# Side-chain replacements in a nanobody against a Bacteroidota phage protein

The binder covers a largely helical surface of a Bacteroidota phage protein, where aromatic and aliphatic side chains lie among polar and charged ones. It is a nanobody, and approaches mainly through its CDR2 and CDR3 loops. Every structure and binding effect described here is inferred by computation, and none is observed.

Target sequence, possibly one domain of the protein: MKSNTKIKLEDAINNAEHYIEQMLLMDDKKLSKHLILFRIQMEMAYKQKNFEAYELLYEYEKQVFTAIIRKDKTLMSMKGKGD

Starting binder: QVQLQESGGGLVQAGGSLRLSCAASERISDNYAIGWFRQAPGREREFLAQITWELGLIYYAESVKDRTTISRDNAKNTVYLEMNNLNADDTGIYFCAASRSWVTTRPSDYDYWGQGTQVTVSS

The two are predicted to dock like this:
Amino acid sequence: MKSNTKIKLEDAINNAEHYIEQMLLMDDKKLSKHLILFRIQMEMAYKQKNFEAYELLYEYEKQVFTAIIRKDKTLMSMKGKGD
Amino acid sequence: QVQLQESGGGLVQAGGSLRLSCAASERISDNYAIGWFRQAPGREREFLAQITWELGLIYYAESVKDRTTISRDNAKNTVYLEMNNLNADDTGIYFCAASRSWVTTRPSDYDYWGQGTQVTVSS
């Protein structure tokens, strides 16, 4: 039986690069807000025993971390000239 | 407290489109999601779509995702629902509702509800 949460997870994975690209354009304060909101929602889902929602939210949190890592690598590449 | 008010309902011909608005009485908190539901006569409320307020993450019910668009305008404290290719089964009262829990299709998880707007699809 397919659930709405399973369909949503497939959509999140398939659209991950688009979402990550949008996050690369955000400043650090906005990225931190995204991370905080996902963690709050994961805690609520866990307390509600809504583990399908937890899995989806965890996928989004991973995408935020991926964006943060890519931003840090870009910054390090730009600084690599000895500044 | 946030109060929600739907608008944009009415009589629509089969094959046509609807565009509904859900206006909030005050700024929607960053941790909220806004969902749209509908209720046909004699039926339970049916989840259609949800958008998270701050992040703009969108979820659609599988049955309507190919013809439905949800969006938001943060400056106007408003969420929109567009649905195309309407048929008689789309007749019902359409509600917007707010939840602090994301990724939920259950009406019982929504804390605040609008009064609803009637959409009637004629042949």
């Amino acid at each position: 039986m397919k659930s709405n949460t399973k369909i949503k997870l497939e959509d999140a994975i398939n659209n991950a690069e688009h979402y990550i690209e949008q996050m690369l354009l955000m400043d650090d304060k906005k990225l931190s807000k995204h991370l905080i909101l996902f963690r709050i929602q994961m805690e609520m889902a866990y307390k509600q025993k809504n583990f399908e929602a937890y899995e989806l939210l965890y996928e989004y949190e991973k995408q935020v971390f991926t964006a943060i890592i890519r931003k840090d690598k870009t910054l390090m590449s730009m600084k690599g000239k000895g500044d | 407290q946030v109060q929600l008010q739907e608008s944009g309902g009415g009589l629509v011909q089969a094959g046509g489109s609807l565009r509904l608005s859900c206006a909030a009485s005050e700024r929607i908190s960053d941790n909220y999601a806004i969902g749209w539901f509908r209720q046909a006569p004699g039926r339970e409320r049916e989840f259609l779509a949800q958008i998270t307020w701050e992040l703009g993450l969108i979820y659609y019910a599988e049955s309507v995702k190919d013809r439905t668009t949800i969006s938001r305008d943060n400056a106007k404290n408003t969420v929109y629902l567009e649905m195309n290719n309407l048929n008689a089964d789309d007749t019902g009262i359409y509600f917007c509702a707010a939840s602090r829990s994301w990724v939920t299709t259950r009406p019982s998880d929504y804390d605040y509800w609008g009064q609803g707007t009637q959409v009637t699809v004629s042949s």

Residues are numbered sequentially along each chain, without an antibody numbering scheme. Each trial makes replacements in the template, the best design up to that point.

1. Binder Leu57 in CDR2 rests on target Tyr19, Phe38 and Tyr60. In CDR3, Trp102 lies against target Leu37, Phe38, Gln41 and Leu57, with a backbone hydrogen bond to Gln41, and Val103 meets target Ala53, Leu56 and Leu57. Are L57V, W102Y and V103Y together good or bad for binding? Bad, by prediction. The variant finds no reliable pose. Shrinking two hydrophobic side chains may loosen the fit, but no replacement can be blamed individually.

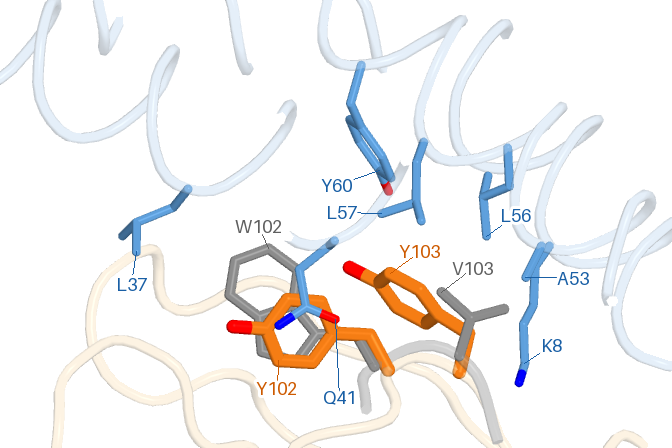
V103Y and W102Y are overlaid on the template's pose near target Leu37, Gln41, Leu56 and Leu57, with old side chains gray, new ones orange and target residues blue. Only one of the repeated predictions is pictured each time, with dashes for its possible hydrogen bonds; a bond that most other predictions lack is treated as absent in the text.

2. Binder Asp30 in CDR1 forms a salt bridge with target Lys33, and binder Leu57 contacts three aromatic rings. Is a colleague right that D30I with L57S binds more poorly than the template? Yes, weaker binding is predicted, with no dependable placement. Isoleucine cannot pair with lysine and serine offers the rings little surface, so either could contribute.

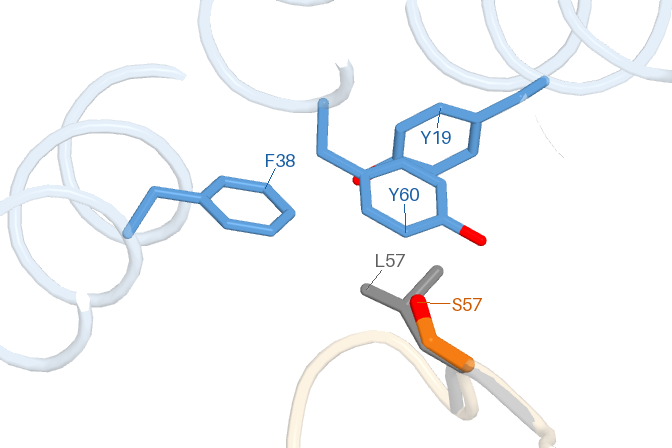
L57S is overlaid on the template's pose beside target Tyr19, Phe38 and Tyr60.

3. Binder Asp109 in CDR3 has no lasting target contact. Can you tell me whether D109N improves or worsens binding? It greatly worsens predicted binding, leaving the pose uncertain. Contacts do not explain this; perhaps the negative charge helps organize the loop.

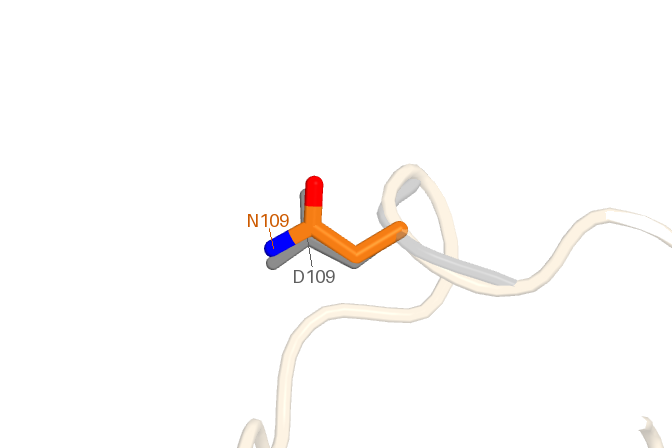
D109N is overlaid on the template's pose, with no target residue near enough to draw.

4. Binder Asn31 in CDR1 grazes target Leu37 and Gln41, Tyr59 in CDR2 leans on target Lys8 and Leu56, and Arg100 in CDR3 has a backbone hydrogen bond to target Gln41. Are N31M, Y59F and R100I good or bad for binding? Bad, in the model, and no clear pose emerges. All three remove polar groups, which may suit these partly polar surroundings poorly.

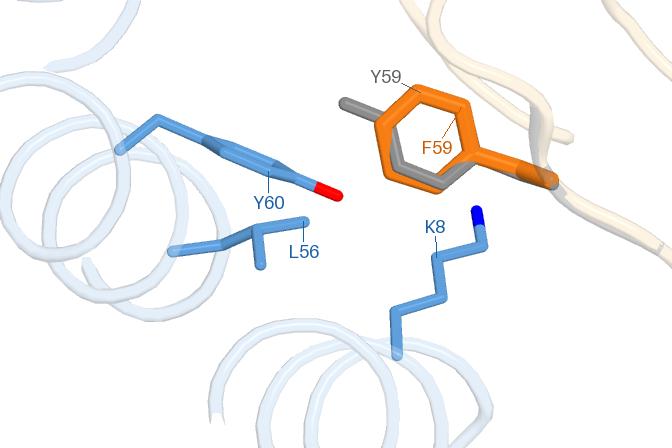
Y59F is overlaid on the template's pose near target Lys8, Leu56 and Tyr60.

5. Binder Leu55 in CDR2 sits against target His34 and Phe38, and Trp102 also covers Phe38. Is it true that L55H with W102L weakens binding? Yes, the predicted loss is large, and the binder cannot be placed reliably. A more polar residue at 55 and a smaller one at 102 may both undermine the packing around target Phe38.

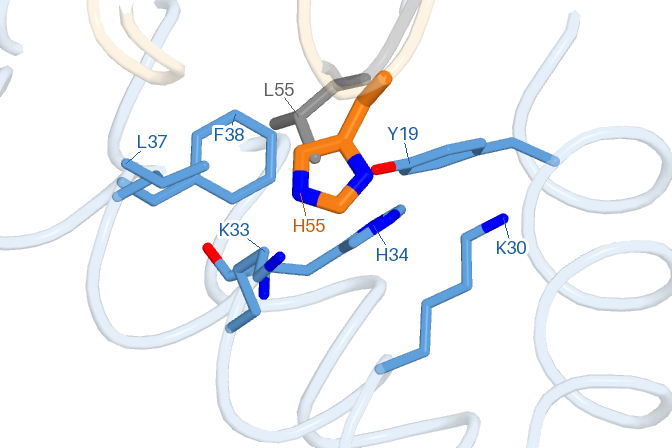
L55H is overlaid on the template's pose near target His34, Leu37 and Phe38.

6. Binder Asp30 pairs with target Lys33, Glu54 in CDR2 brushes target Lys30 and Lys33, and Arg100 bonds through its backbone to target Gln41. Do D30Q, E54S and R100H improve or worsen binding? They are expected to worsen it, and the pose is unresolved. Removing two acids beside the lysines plausibly costs electrostatic attraction, though His100 may also matter.

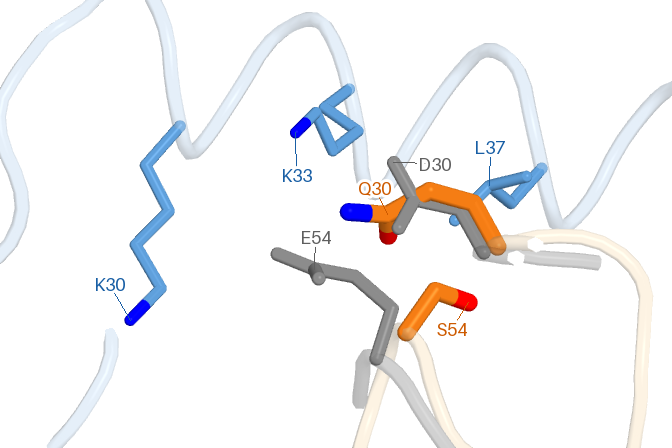
E54S and D30Q are overlaid on the template's pose near target Lys30, Lys33 and Leu37.

7. Binder Glu54 lies at the edge of those lysines, Leu55 contacts target His34 and Phe38, and Thr105 in CDR3 just reaches target Lys8. Good or bad for binding: E54D, L55I and T105P? Bad, the computation suggests, with no settled pose. The first two keep their chemistry but alter reach or branching, while proline restricts the backbone. Any of these could disturb the fit.

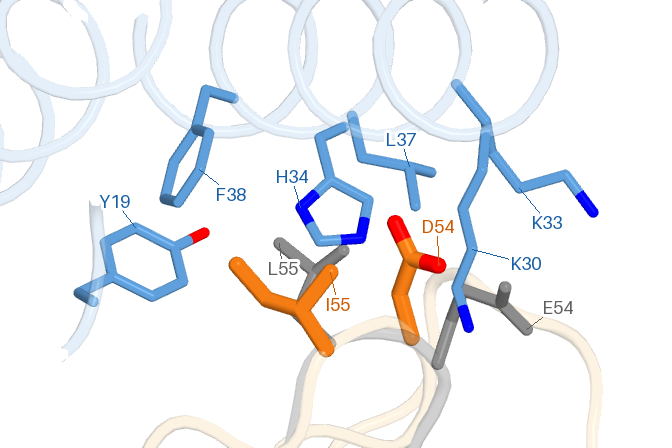
L55I and E54D are overlaid on the template's pose near target Lys30, Lys33, His34 and Phe38.

8. Binder Asp30 holds its salt bridge, and Trp102 spans target Leu37, Phe38, Gln41 and Leu57. Does D30P with W102I bind more poorly, as my colleague thinks? Yes, much more poorly in the prediction, and without a trustworthy pose. Isoleucine probably cannot fill the space of tryptophan's broad ring, although the salt bridge is also forfeited.

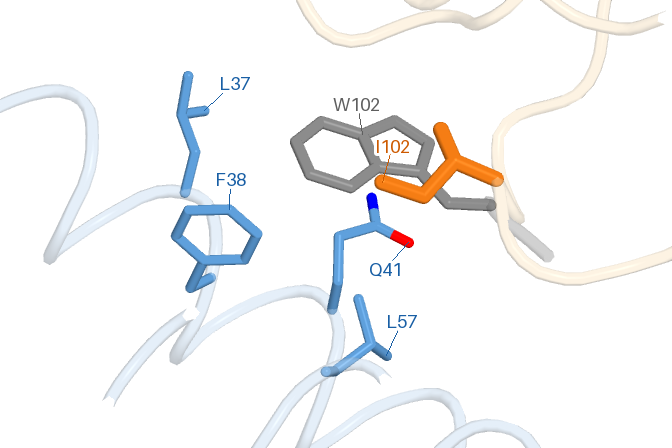
W102I is overlaid on the template's pose among target Leu37, Phe38, Gln41 and Leu57.

9. Binder Asp109 still has no steady partner on the target. Can you tell me whether D109R helps or harms binding? It harms modelled binding, and placement is again doubtful. No lost contact accounts for this, but both removing and reversing the charge now fare poorly, suggesting an indirect role for the acid.

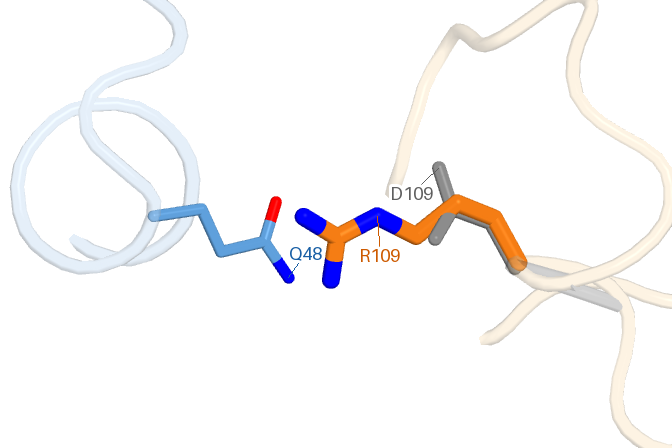
D109R is overlaid on the template's pose near target Gln48.

10. Binder Ile58 in CDR2 makes no consistent target contact, and Ser101 in CDR3 hydrogen-bonds to target Gln48. Are I58P and S101R good or bad for binding? Good, by prediction, and this becomes the template. Pro58 rests on target Tyr19 and forms a backbone hydrogen bond to target Tyr60, while Arg101 lies along target Met44 and Gln48. Binder Glu54 also reaches target Met26, and Asp109 hydrogen-bonds to target Gln48. Proline may hold CDR2 in a suitable shape, though the two replacements share the credit.

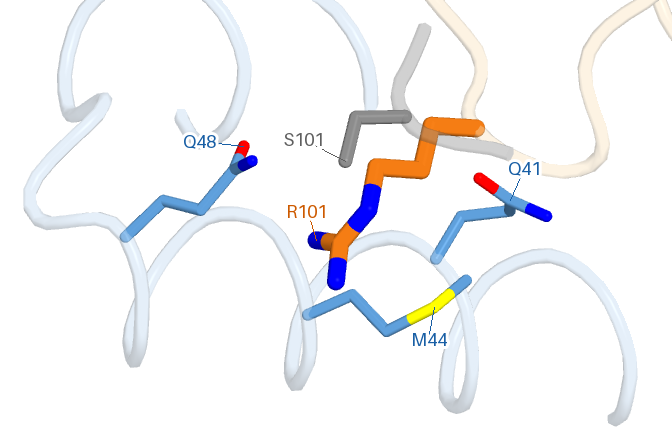
S101R is shown beside target Gln41, Met44 and Gln48.

11. Binder Asp109 now has that hydrogen bond to target Gln48. Is it true that D109H binds more poorly than the new template? Yes, computed binding falls sharply and the pose becomes uncertain. The bond may be lost, but replacements here also hurt before it existed, so an indirect need for aspartate fits better.

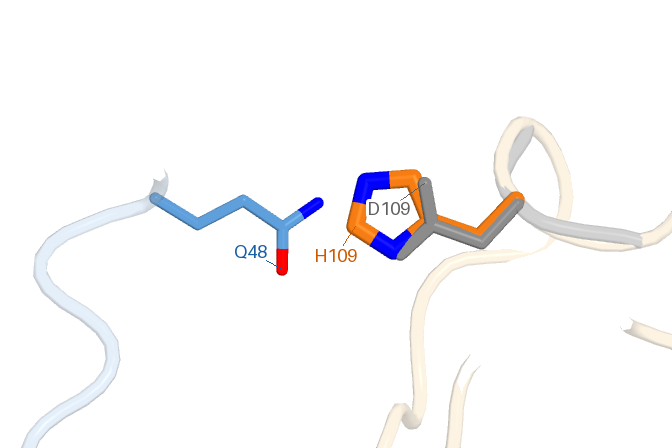
D109H is overlaid on the template's pose near target Gln48.

12. Binder Arg100 keeps its backbone bond to target Gln41, and Arg106 in CDR3 only skims target Gln48. Do R100L and R106G improve or worsen binding? They are predicted to worsen it greatly, with no convincing pose. These sparse contacts explain little. Losing two positive charges, or gaining glycine's flexibility, might unsettle CDR3.

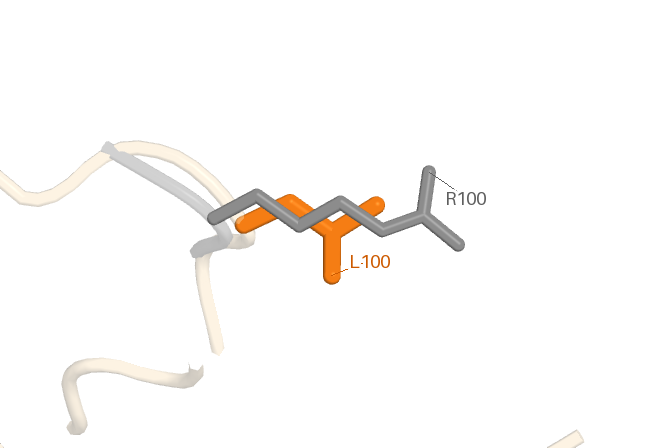
R100L is overlaid on the template's pose, with no target residue near enough to draw.

13. Binder Pro58 touches target Tyr19 and bonds through its backbone to target Tyr60. Is P58W good or bad for binding? Very bad, in the model, and no firm placement remains. Tryptophan gives up proline's backbone restraint and may be too bulky here.

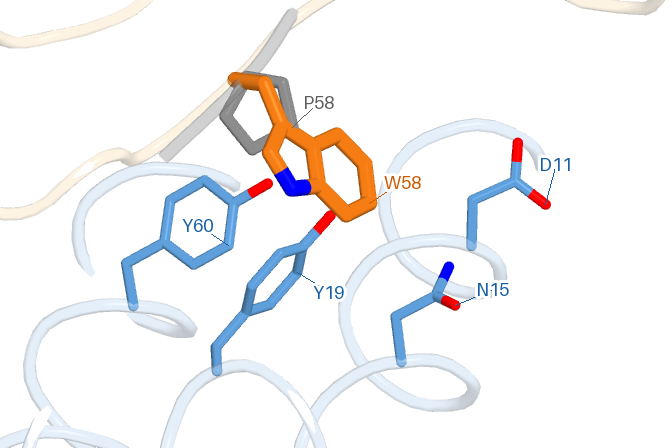
P58W is overlaid on the template's pose near target Asp11, Asn15, Tyr19 and Tyr60.

14. Binder Arg100 bonds to target Gln41, Arg101 contacts target Met44 and Gln48, and Thr105 now has no steady partner. Is my colleague right that R100K, R101A and T105S weaken binding? No, stronger binding is predicted, and this becomes the template. Lys100 retains the backbone bond, Ala101 lightly touches target Gln41 and Met44, and Ser105 stays clear. Binder Glu62, in the framework, gains contact with target Asn4, while hydrogen bonds from binder Tyr59 to target Lys8 and binder Asp109 to target Gln48 disappear. The contacts do not explain the gain, but arginine at 101 appears dispensable.

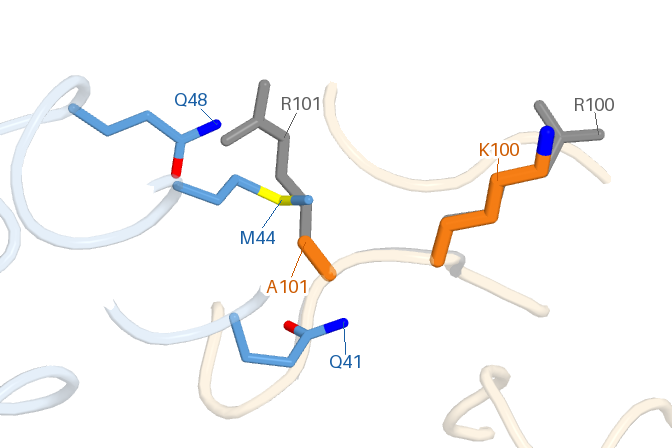
R101A and R100K are shown near target Gln41, Met44 and Gln48.

15. Binder Trp102 keeps its broad contact, Val103 meets target Ala53 and Leu57 with a backbone hydrogen bond to target Asn50, and Asp109 grazes target Gln48. Do W102G, V103P and D109N improve or worsen binding? They worsen it greatly in the computation, leaving no credible pose. Glycine removes the ring and proline lacks a backbone NH, but D109N alone is already very damaging in trial 3, so the blame cannot be apportioned.

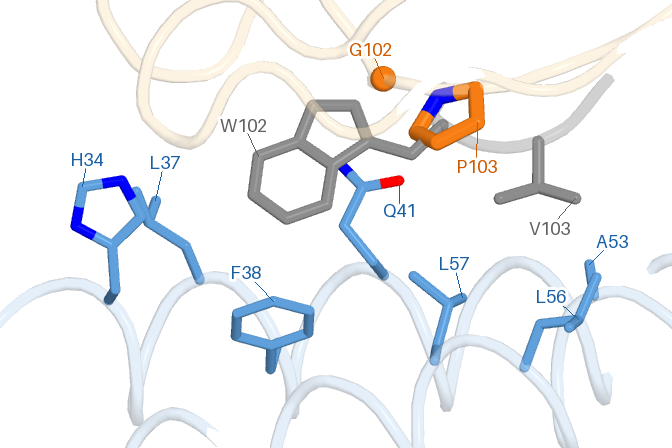
V103P and W102G are overlaid on the template's pose near target Phe38, Gln41, Ala53 and Leu57.

16. Binder Val103 lies on target Ala53 and Leu57 and bonds to target Asn50. Is V103F good or bad for binding? Very good, by prediction, and it is carried forward. Phe103 retains those contacts and adds target Leu56 and Tyr60. Binder Glu62 gains a salt bridge with target Lys8, while Trp102 loses touch with target Leu37. The ring probably fills hydrophobic space that valine leaves open. Tyrosine here in trial 1 comes with two other replacements, so it is no clean comparison.

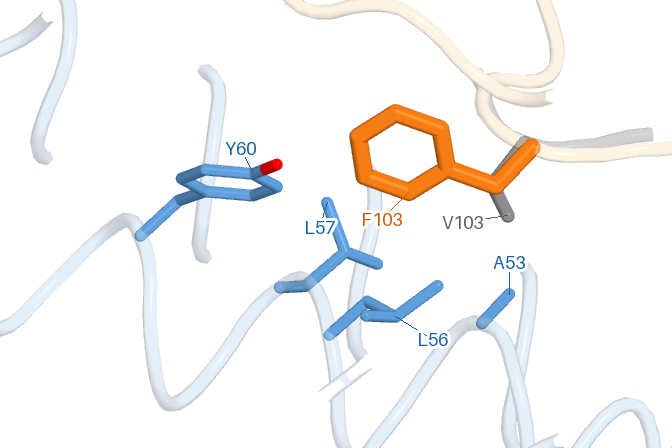
V103F is shown among target Ala53, Leu56, Leu57 and Tyr60.

The best design is that of trial 16, carrying I58P, R100K, S101A, V103F and T105S. It is predicted to bind far better than the starting binder, with a confidently modelled interface.

Final binder: QVQLQESGGGLVQAGGSLRLSCAASERISDNYAIGWFRQAPGREREFLAQITWELGLPYYAESVKDRTTISRDNAKNTVYLEMNNLNADDTGIYFCAASKAWFTSRPSDYDYWGQGTQVTVSS

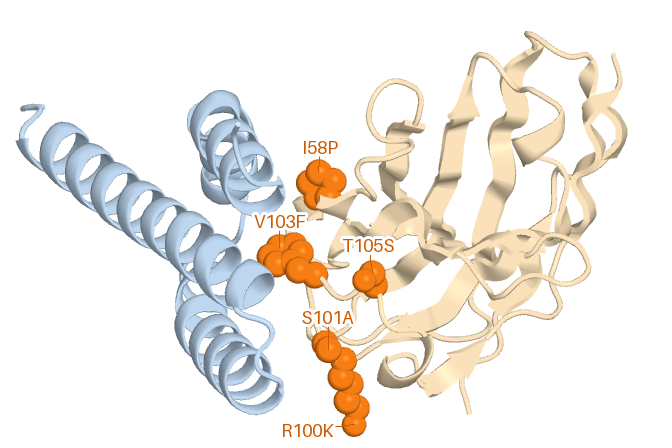
The whole final complex shows the target in pale blue and the binder in pale orange, with side chains that differ from the start as orange spheres.

What does this target want from a binder? The predictions favor a hydrophobic core, with the clearest evidence for phenylalanine at binder position 103, against target Ala53, Leu56, Leu57 and Tyr60. Beside it, Trp102 covers target Phe38, Gln41 and Leu57. In CDR2, Leu55 meets target Met23, Met26, His34 and Phe38, binder Leu57 meets target Tyr19 and Tyr60, and compact Pro58 rests on Tyr19. Support for Leu55, Leu57 and Trp102 comes from their contacts and from combined replacements only.

Around the core, the favored design pairs binder Glu54, Glu62 and Lys65 with target Lys30, Lys8 and Asp11, respectively. Binder Tyr59 hydrogen-bonds to target Glu52, and the CDR3 backbone bonds to target Gln41 and Asn50. A basic residue at 100 and a small one at 101 fit the predictions. They argue against shrinking the core side chains, putting tryptophan at 58, or replacing Asp109, however little it touches the target.